# Editing a nanobody against a DUF2622 domain-containing protein

The target, a DUF2622 domain-containing protein: MASYTIRVELKDQTDRMRTELLFTMLDNGFSRSVVCERGFTYALPSNEFIYVGTEKIALLMNRIVMLISKFSDNPSVLVTRSDERCWSGLRVVHLE

The starting nanobody (VHH): EVQLVESGGGLVQAGGSLRLSCVASGILSEKGYMAWYRQPPGNERDWVATIYRKLADYADSVKGRFTVSRDNAKNTLYLQMNSLEPEDTATYYCWDYYRDIWGQGTLVTVSS

Folding the sequences together gives this model.
Amino acid sequence: MASYTIRVELKDQTDRMRTELLFTMLDNGFSRSVVCERGFTYALPSNEFIYVGTEKIALLMNRIVMLISKFSDNPSVLVTRSDERCWSGLRVVHLE
Amino acid sequence: EVQLVESGGGLVQAGGSLRLSCVASGILSEKGYMAWYRQPPGNERDWVATIYRKLADYADSVKGRFTVSRDNAKNTLYLQMNSLEPEDTATYYCWDYYRDIWGQGTLVTVSS
Repeated sequence: MASYTIRVELKDQTDRMRTELLFTMLDNGFSRSVVCERGFTYALPSNEFIYVGTEKIALLMNRIVMLISKFSDNPSVLVTRSDERCWSGLRVVHLE
Repeated sequence: EVQLVESGGGLVQAGGSLRLSCVASGILSEKGYMAWYRQPPGNERDWVATIYRKLADYADSVKGRFTVSRDNAKNTLYLQMNSLEPEDTATYYCWDYYRDIWGQGTLVTVSS
């Protein structure tokens, strides 16, 4: 069980592609938010996601690329294994 | 096997409202997302709105005027269109991401 941070950059990203990226990732078990120790939920920056699970990092990266390639050619994807996260200036998300 | 059928299109004066429906012949899945697209006469198909569960997003040109929603009990996706403009004239299509299927479209004409 490991936690990963995913950063995505799409070439010539449109509003449609931003929405498709978000909903595709949510539908496939990725999170767009973090929860602090006090239980508040914060939205990640645009095109960033979190995965928690047992999938190995190289397989996870490949699966993300395949998912995104359906609507964006040659996406840039960085997957980082995260031991600790800290943030500032993120928007609070309520009941979503 | 599953088919999508749009309805509710018609002729409306600028500033008016219409509600489009997209009825599925099977159960609308919580898996994946659904969208509305439109194709103005002589132009390419443009994105209008997408809905995933309780989350929705809109093209800038319709934001604040259009609202997408779904009723899972009726297997129906809706598009509420308010403050219609002549530029909204198009054939409107619903699309199911999970099944990659489209409806046949419903024509909306907005007159001056």

The site is a helical surface where the target's Thr19, Phe23 and Leu26 lie among charged residues, including Asp15, Arg16, Glu20 and Asp27. The nanobody covers it mainly with CDR1, CDR2 and nearby framework. Numbering is sequential along each chain, not by an antibody scheme.

Nothing here is measured; all structures and binding effects are computational predictions. Each variant edits the incumbent, the best nanobody so far, and is compared with it.

## Leucine 55 to tyrosine

How does leucine 55 to tyrosine look for binding? Very poor; predicted binding deteriorates sharply. Leu55, in CDR2, rests against the target's Phe23. With tyrosine there is no reliable pose, perhaps because its larger, rigid ring fits badly.

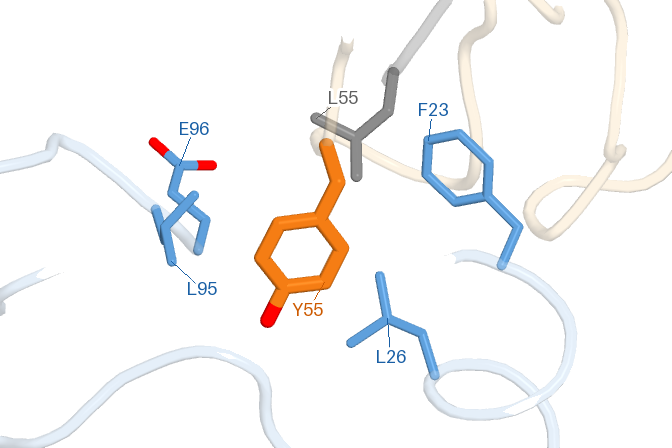
Leucine 55 to tyrosine near target Phe23 and Leu26, with the old side chain gray, the new one orange and target residues blue. Each close-up shows one of several predicted models, with close polar atoms joined by dashes; only those that persist from model to model count as bonds in the text.

## Leucine 55 to glutamate, aspartate 57 to arginine

True or false: leucine 55 to glutamate with aspartate 57 to arginine would favor binding. False; the pair is predicted to disfavor it strongly. In CDR2, Leu55 covers target Phe23, while Asp57 forms a salt bridge with target Arg18 and a hydrogen bond with Thr19. The variant has no dependable pose, and neither edit can be blamed alone.

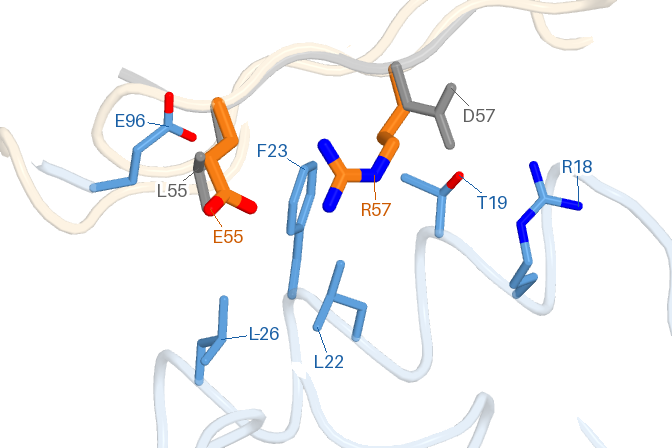
The edits at 55 and 57, overlaid on the earlier pose, near target Arg18, Thr19 and Phe23.

## Tyrosine 33 to phenylalanine

Would tyrosine 33 to phenylalanine hurt the binder's grip? Yes, it is expected to weaken binding. Tyr33, in CDR1, lies against the target's Glu20 and Phe23 and hydrogen-bonds to its Thr24. Phenylalanine keeps only the Phe23 contact, and the binder's Tyr97 also leaves target Lys70. The missing hydroxyl probably helps anchor the ring.

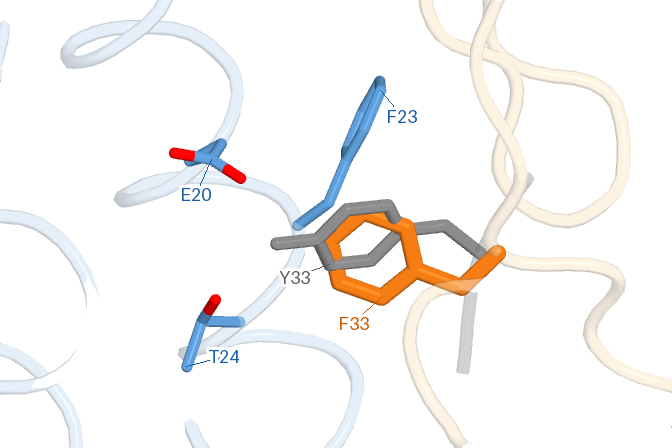
Tyrosine 33 to phenylalanine beside target Glu20, Phe23 and Thr24.

## Glycine 32 to threonine

Is glycine 32 to threonine tolerated without loss of affinity? No, predicted affinity falls steeply. Gly32, in CDR1, hydrogen-bonds through its backbone to target Asp27. The threonine variant cannot be placed with confidence, suggesting that the loop needs glycine's small size or backbone freedom.

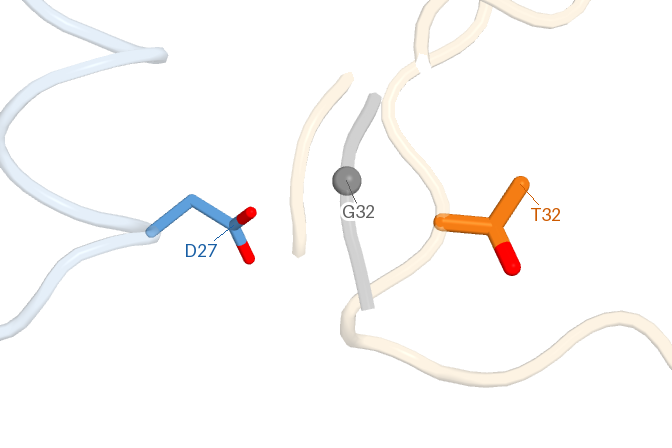
Glycine 32 to threonine, overlaid on the earlier pose, beside target Asp27.

## Arginine 99 to tyrosine

Which way does arginine 99 to tyrosine shift affinity? Upward; predicted affinity rises. Neither side chain at this CDR3 position touches the target consistently. Elsewhere, the binder's Lys63 is no longer close to target Arg18, which may ease repulsion, though any link to the edit is indirect. This variant becomes the incumbent.

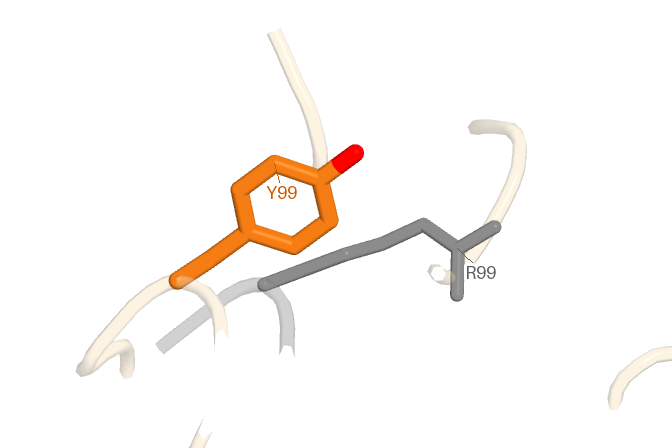
Arginine 99 to tyrosine, with no target residue close enough to draw.

## Leucine 55 to glutamate, aspartate 100 to asparagine

With leucine 55 to glutamate and aspartate 100 to asparagine, is predicted binding stronger or weaker? Much weaker. Leu55 meets target Phe23, whereas Asp100, in CDR3, has no lasting contact. No credible pose emerges. Putting a charge beside Phe23 is a plausible cause, but it is not isolated here.

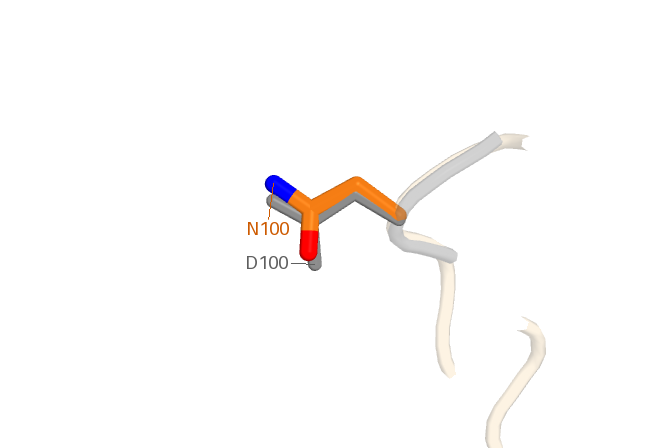
Aspartate 100 to asparagine, overlaid on the earlier pose, with no target residue close enough to draw.

## Aspartate 57 to arginine, tyrosine 97 to serine

How does aspartate 57 to arginine with tyrosine 97 to serine look for binding? Promising; predicted binding improves. Arg57 gives up aspartate's hydrogen bond to target Thr19 but lies against both Thr19 and Phe23, as its long hydrocarbon stem allows. In CDR3, Ser97 drops tyrosine's contact with target Lys70. The credit cannot be divided, and both edits join the incumbent.

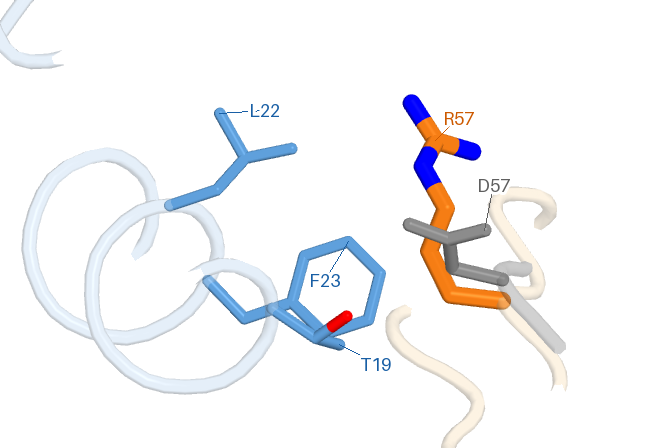
Aspartate 57 to arginine beside target Thr19, Leu22 and Phe23.

## Leucine 55 to glutamate

True or false: leucine 55 to glutamate alone would favor binding. False; it is predicted to disfavor it heavily. Glu55 still touches target Phe23 but has no salt bridge, and the binder's Tyr33 stops packing against target Thr24. An unpartnered charge is probably a poor substitute for leucine on this hydrophobic patch.

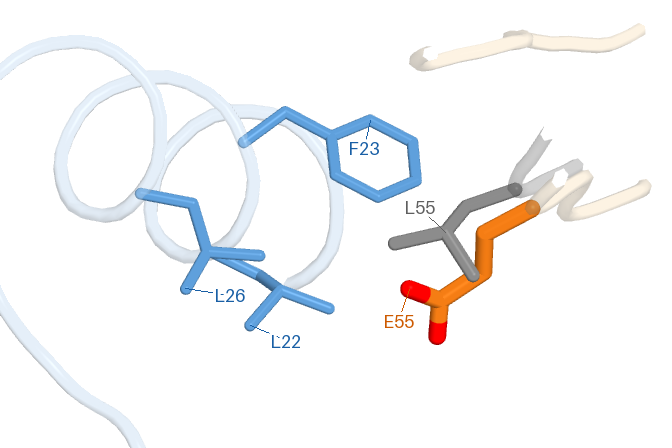
Leucine 55 to glutamate near target Leu22, Phe23 and Leu26.

## Isoleucine 51 to phenylalanine, tyrosine 52 to asparagine

Would isoleucine 51 to phenylalanine with tyrosine 52 to asparagine hurt the binder's grip? Yes, it is expected to weaken it greatly. In CDR2, Ile51 only grazes target Phe23, but Tyr52 spans the target's Phe23, Leu26 and Asp27, hydrogen-bonding to the last. The variant's pose is unreliable. Asparagine probably cannot cover that much surface, though Phe51 may also interfere.

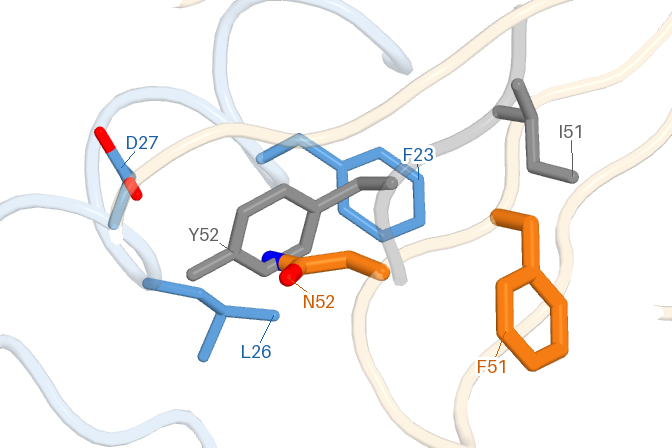
The edits at 51 and 52 near target Phe23, Leu26 and Asp27.

## Lysine 31 to proline, leucine 55 to valine

Is lysine 31 to proline with leucine 55 to valine tolerated? No, much of the predicted affinity is lost. Lys31, in CDR1, leans on target Asp27 and hydrogen-bonds to its backbone; proline, which has no hydrogen-bond donor, only brushes it. Val55 still reaches target Phe23, while the binder's Tyr33 loses its packing against target Thr24. Either edit could contribute.

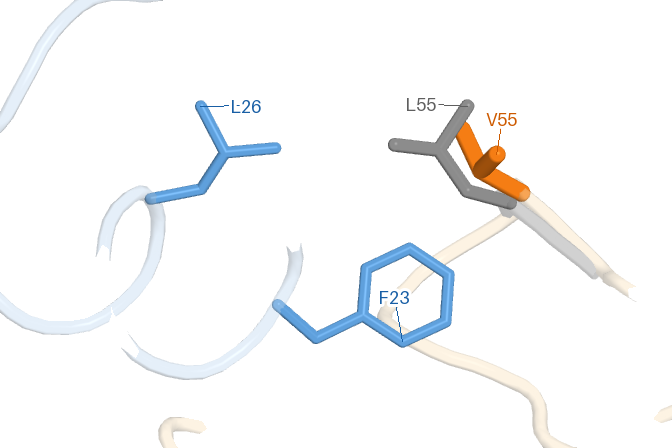
Leucine 55 to valine beside target Phe23 and Leu26.

## Alanine 56 to proline

Which way does alanine 56 to proline shift affinity? Downward; predicted affinity drops sharply. Ala56 makes only a glancing contact with target Phe23, and proline makes no steady one. The pose shifts, and the binder's Tyr33 no longer packs against target Thr24. Proline's constrained backbone may distort CDR2.

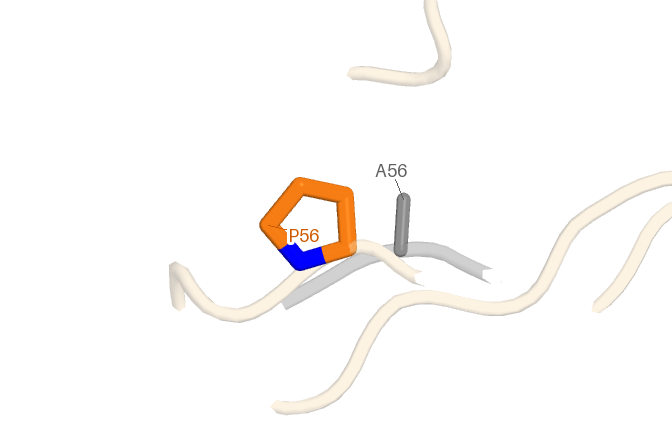
Alanine 56 to proline, with no target residue close enough to draw.

## Tyrosine 33 to phenylalanine, arginine 57 to serine

With tyrosine 33 to phenylalanine and arginine 57 to serine, is predicted binding stronger or weaker? Neither; it is about equal. Phe33 keeps the target's Glu20 and Phe23 but loses Thr24 and its hydrogen bond. Ser57 gives up target Phe23 and gains a hydrogen bond to Thr19, which may compensate. The incumbent stays.

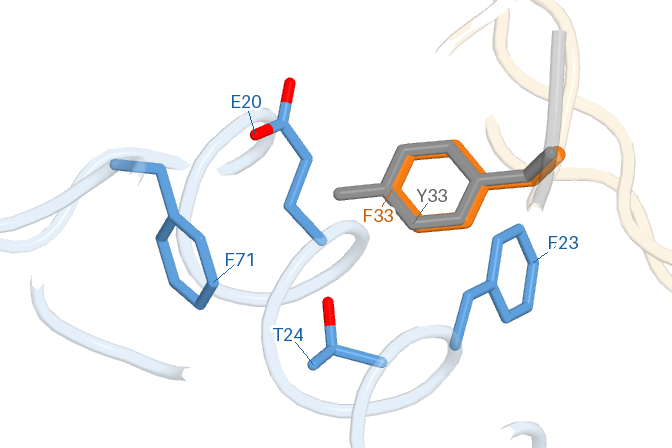
Tyrosine 33 to phenylalanine near target Glu20, Phe23, Thr24 and Phe71.

## Leucine 55 to glutamate, tyrosine 98 to lysine

How does leucine 55 to glutamate with tyrosine 98 to lysine look for binding? Promising; predicted binding improves. Glu55 keeps the contact with target Phe23 and now forms a salt bridge with Arg32, in a target loop, although the binder's Arg57 also comes near that positive charge.

Glutamate alone fares badly in the same incumbent, so Lys98 makes the difference between the two variants. Yet neither tyrosine nor lysine at this CDR3 position steadily touches the target, and the contacts do not explain how it helps. Both edits are carried forward.

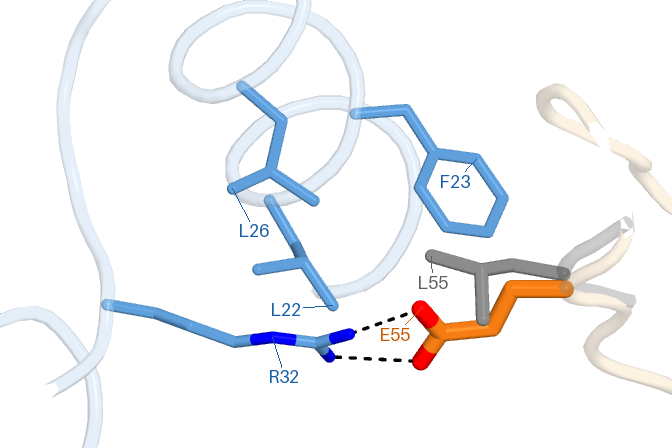
Leucine 55 to glutamate near target Phe23, Leu26 and Arg32.

## Threonine 50 to serine, tyrosine 52 to methionine

True or false: threonine 50 to serine with tyrosine 52 to methionine would favor binding. False; predicted binding suffers badly. Thr50, in CDR2, sits against the target's Thr19 and Phe23, and Tyr52 bridges its Phe23, Leu26 and Asp27. No trustworthy pose remains. Removing a methyl group, a ring and a hydroxyl together probably strips too much from the interface's center.

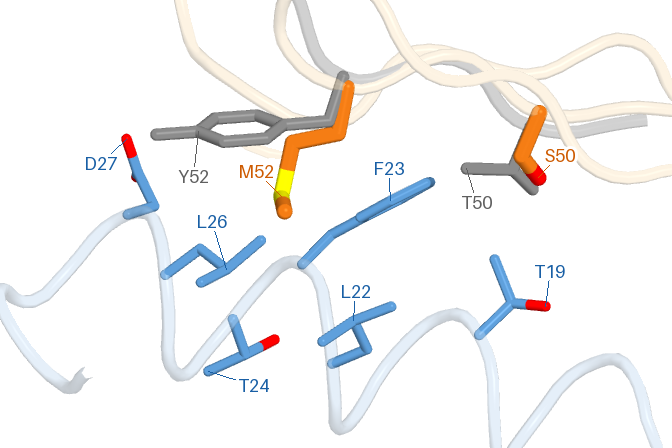
The edits at 50 and 52, overlaid on the earlier pose, near target Thr19, Phe23, Leu26 and Asp27.

## Tyrosine 33 to asparagine, threonine 50 to leucine

Would tyrosine 33 to asparagine with threonine 50 to leucine hurt the binder's grip? Yes, severely, by prediction. In the incumbent, Tyr33 hydrogen-bonds to the target's Glu20 and Thr24, and both Tyr33 and Thr50 touch its Phe23. The variant's placement is uncertain. Asparagine may be too short, leucine too bulky, or both.

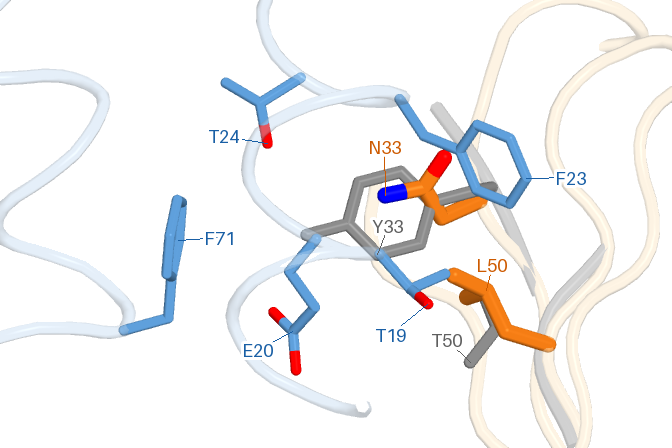
The edits at 33 and 50, overlaid on the earlier pose, near target Thr19, Glu20, Phe23 and Thr24.

## Glutamate 55 to arginine

Is glutamate 55 to arginine tolerated without loss of affinity? No, the computed loss is large. Arginine still touches target Phe23, but the salt bridge to target Arg32 disappears, as does the hydrogen bond from the binder's Lys31 to target Asp27. The binder's Arg57 is no longer near Arg32, yet that does not compensate. The charge reversal probably turns attraction into repulsion.

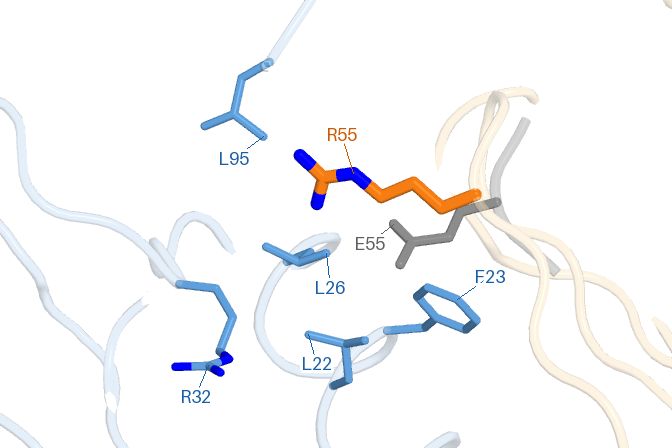
Glutamate 55 to arginine near target Phe23, Leu26 and Arg32.

## Tyrosine 33 to phenylalanine, threonine 50 to isoleucine

Which way does tyrosine 33 to phenylalanine with threonine 50 to isoleucine shift affinity? Downward; predicted affinity drops. Ile50 retains the target's Thr19 and Phe23. Phe33 retains its packing but cannot hydrogen-bond to target Glu20 or Thr24. Those lost bonds are the likelier cause, though isoleucine's effect is not separated.

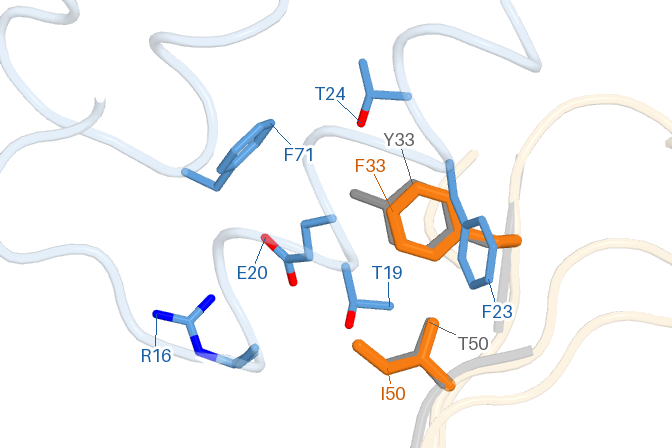
The edits at 33 and 50 near target Thr19, Glu20, Phe23 and Thr24.

## Glycine 32 to arginine, glutamate 55 to threonine

With glycine 32 to arginine and glutamate 55 to threonine, is predicted binding stronger or weaker? Far weaker. The edits replace the glycine whose backbone bonds to target Asp27 and the glutamate that pairs with target Arg32. No convincing pose results, and either change could be responsible.

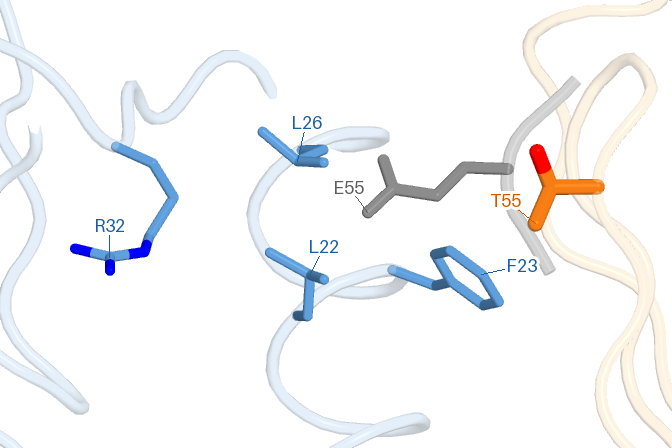
Glutamate 55 to threonine near target Phe23, Leu26 and Arg32.

## What the target wants from a binder

The best design combines leucine 55 to glutamate, aspartate 57 to arginine, tyrosine 97 to serine, tyrosine 98 to lysine and arginine 99 to tyrosine. It is predicted to bind far better than the start, with a confidently modelled interface.

Its sequence: EVQLVESGGGLVQAGGSLRLSCVASGILSEKGYMAWYRQPPGNERDWVATIYRKEARYADSVKGRFTVSRDNAKNTLYLQMNSLEPEDTATYYCWDSKYDIWGQGTLVTVSS

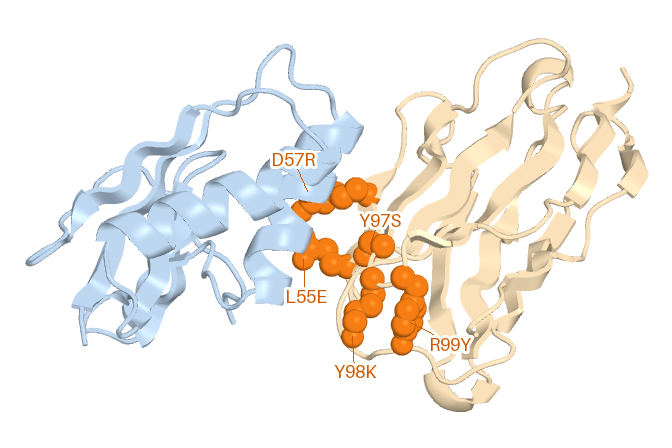
The final complex, with the target pale blue, the binder pale orange and side chains that differ from the start as orange spheres.

The predictions favor surrounding the target's Phe23 while hydrogen-bonding to its polar neighbors. Tyrosines at binder positions 33 and 52 do both, reaching target Glu20 and Thr24 on one side and Asp27 on the other. The compact Thr50 covers target Thr19 and Phe23, while Lys31 and Gly32 hold target Asp27. Framework Tyr37 and Trp47, never edited, lie against target Arg16.

At binder position 55, the predictions favor leucine, or glutamate when it pairs with target Arg32, which happens here only alongside Lys98. Position 57 appears more permissive, with aspartate, arginine and serine all contacting target Thr19. Ser97, Lys98 and Tyr99 make no steady contact, so their value may not transfer to another binder.

The predictions argue against proline at 56, a side chain at 32, and tyrosine, arginine or an unpaired glutamate at 55. They also discourage dropping the hydroxyl of Tyr33 and, on the evidence of paired edits only, replacing Lys31, Thr50 or Tyr52.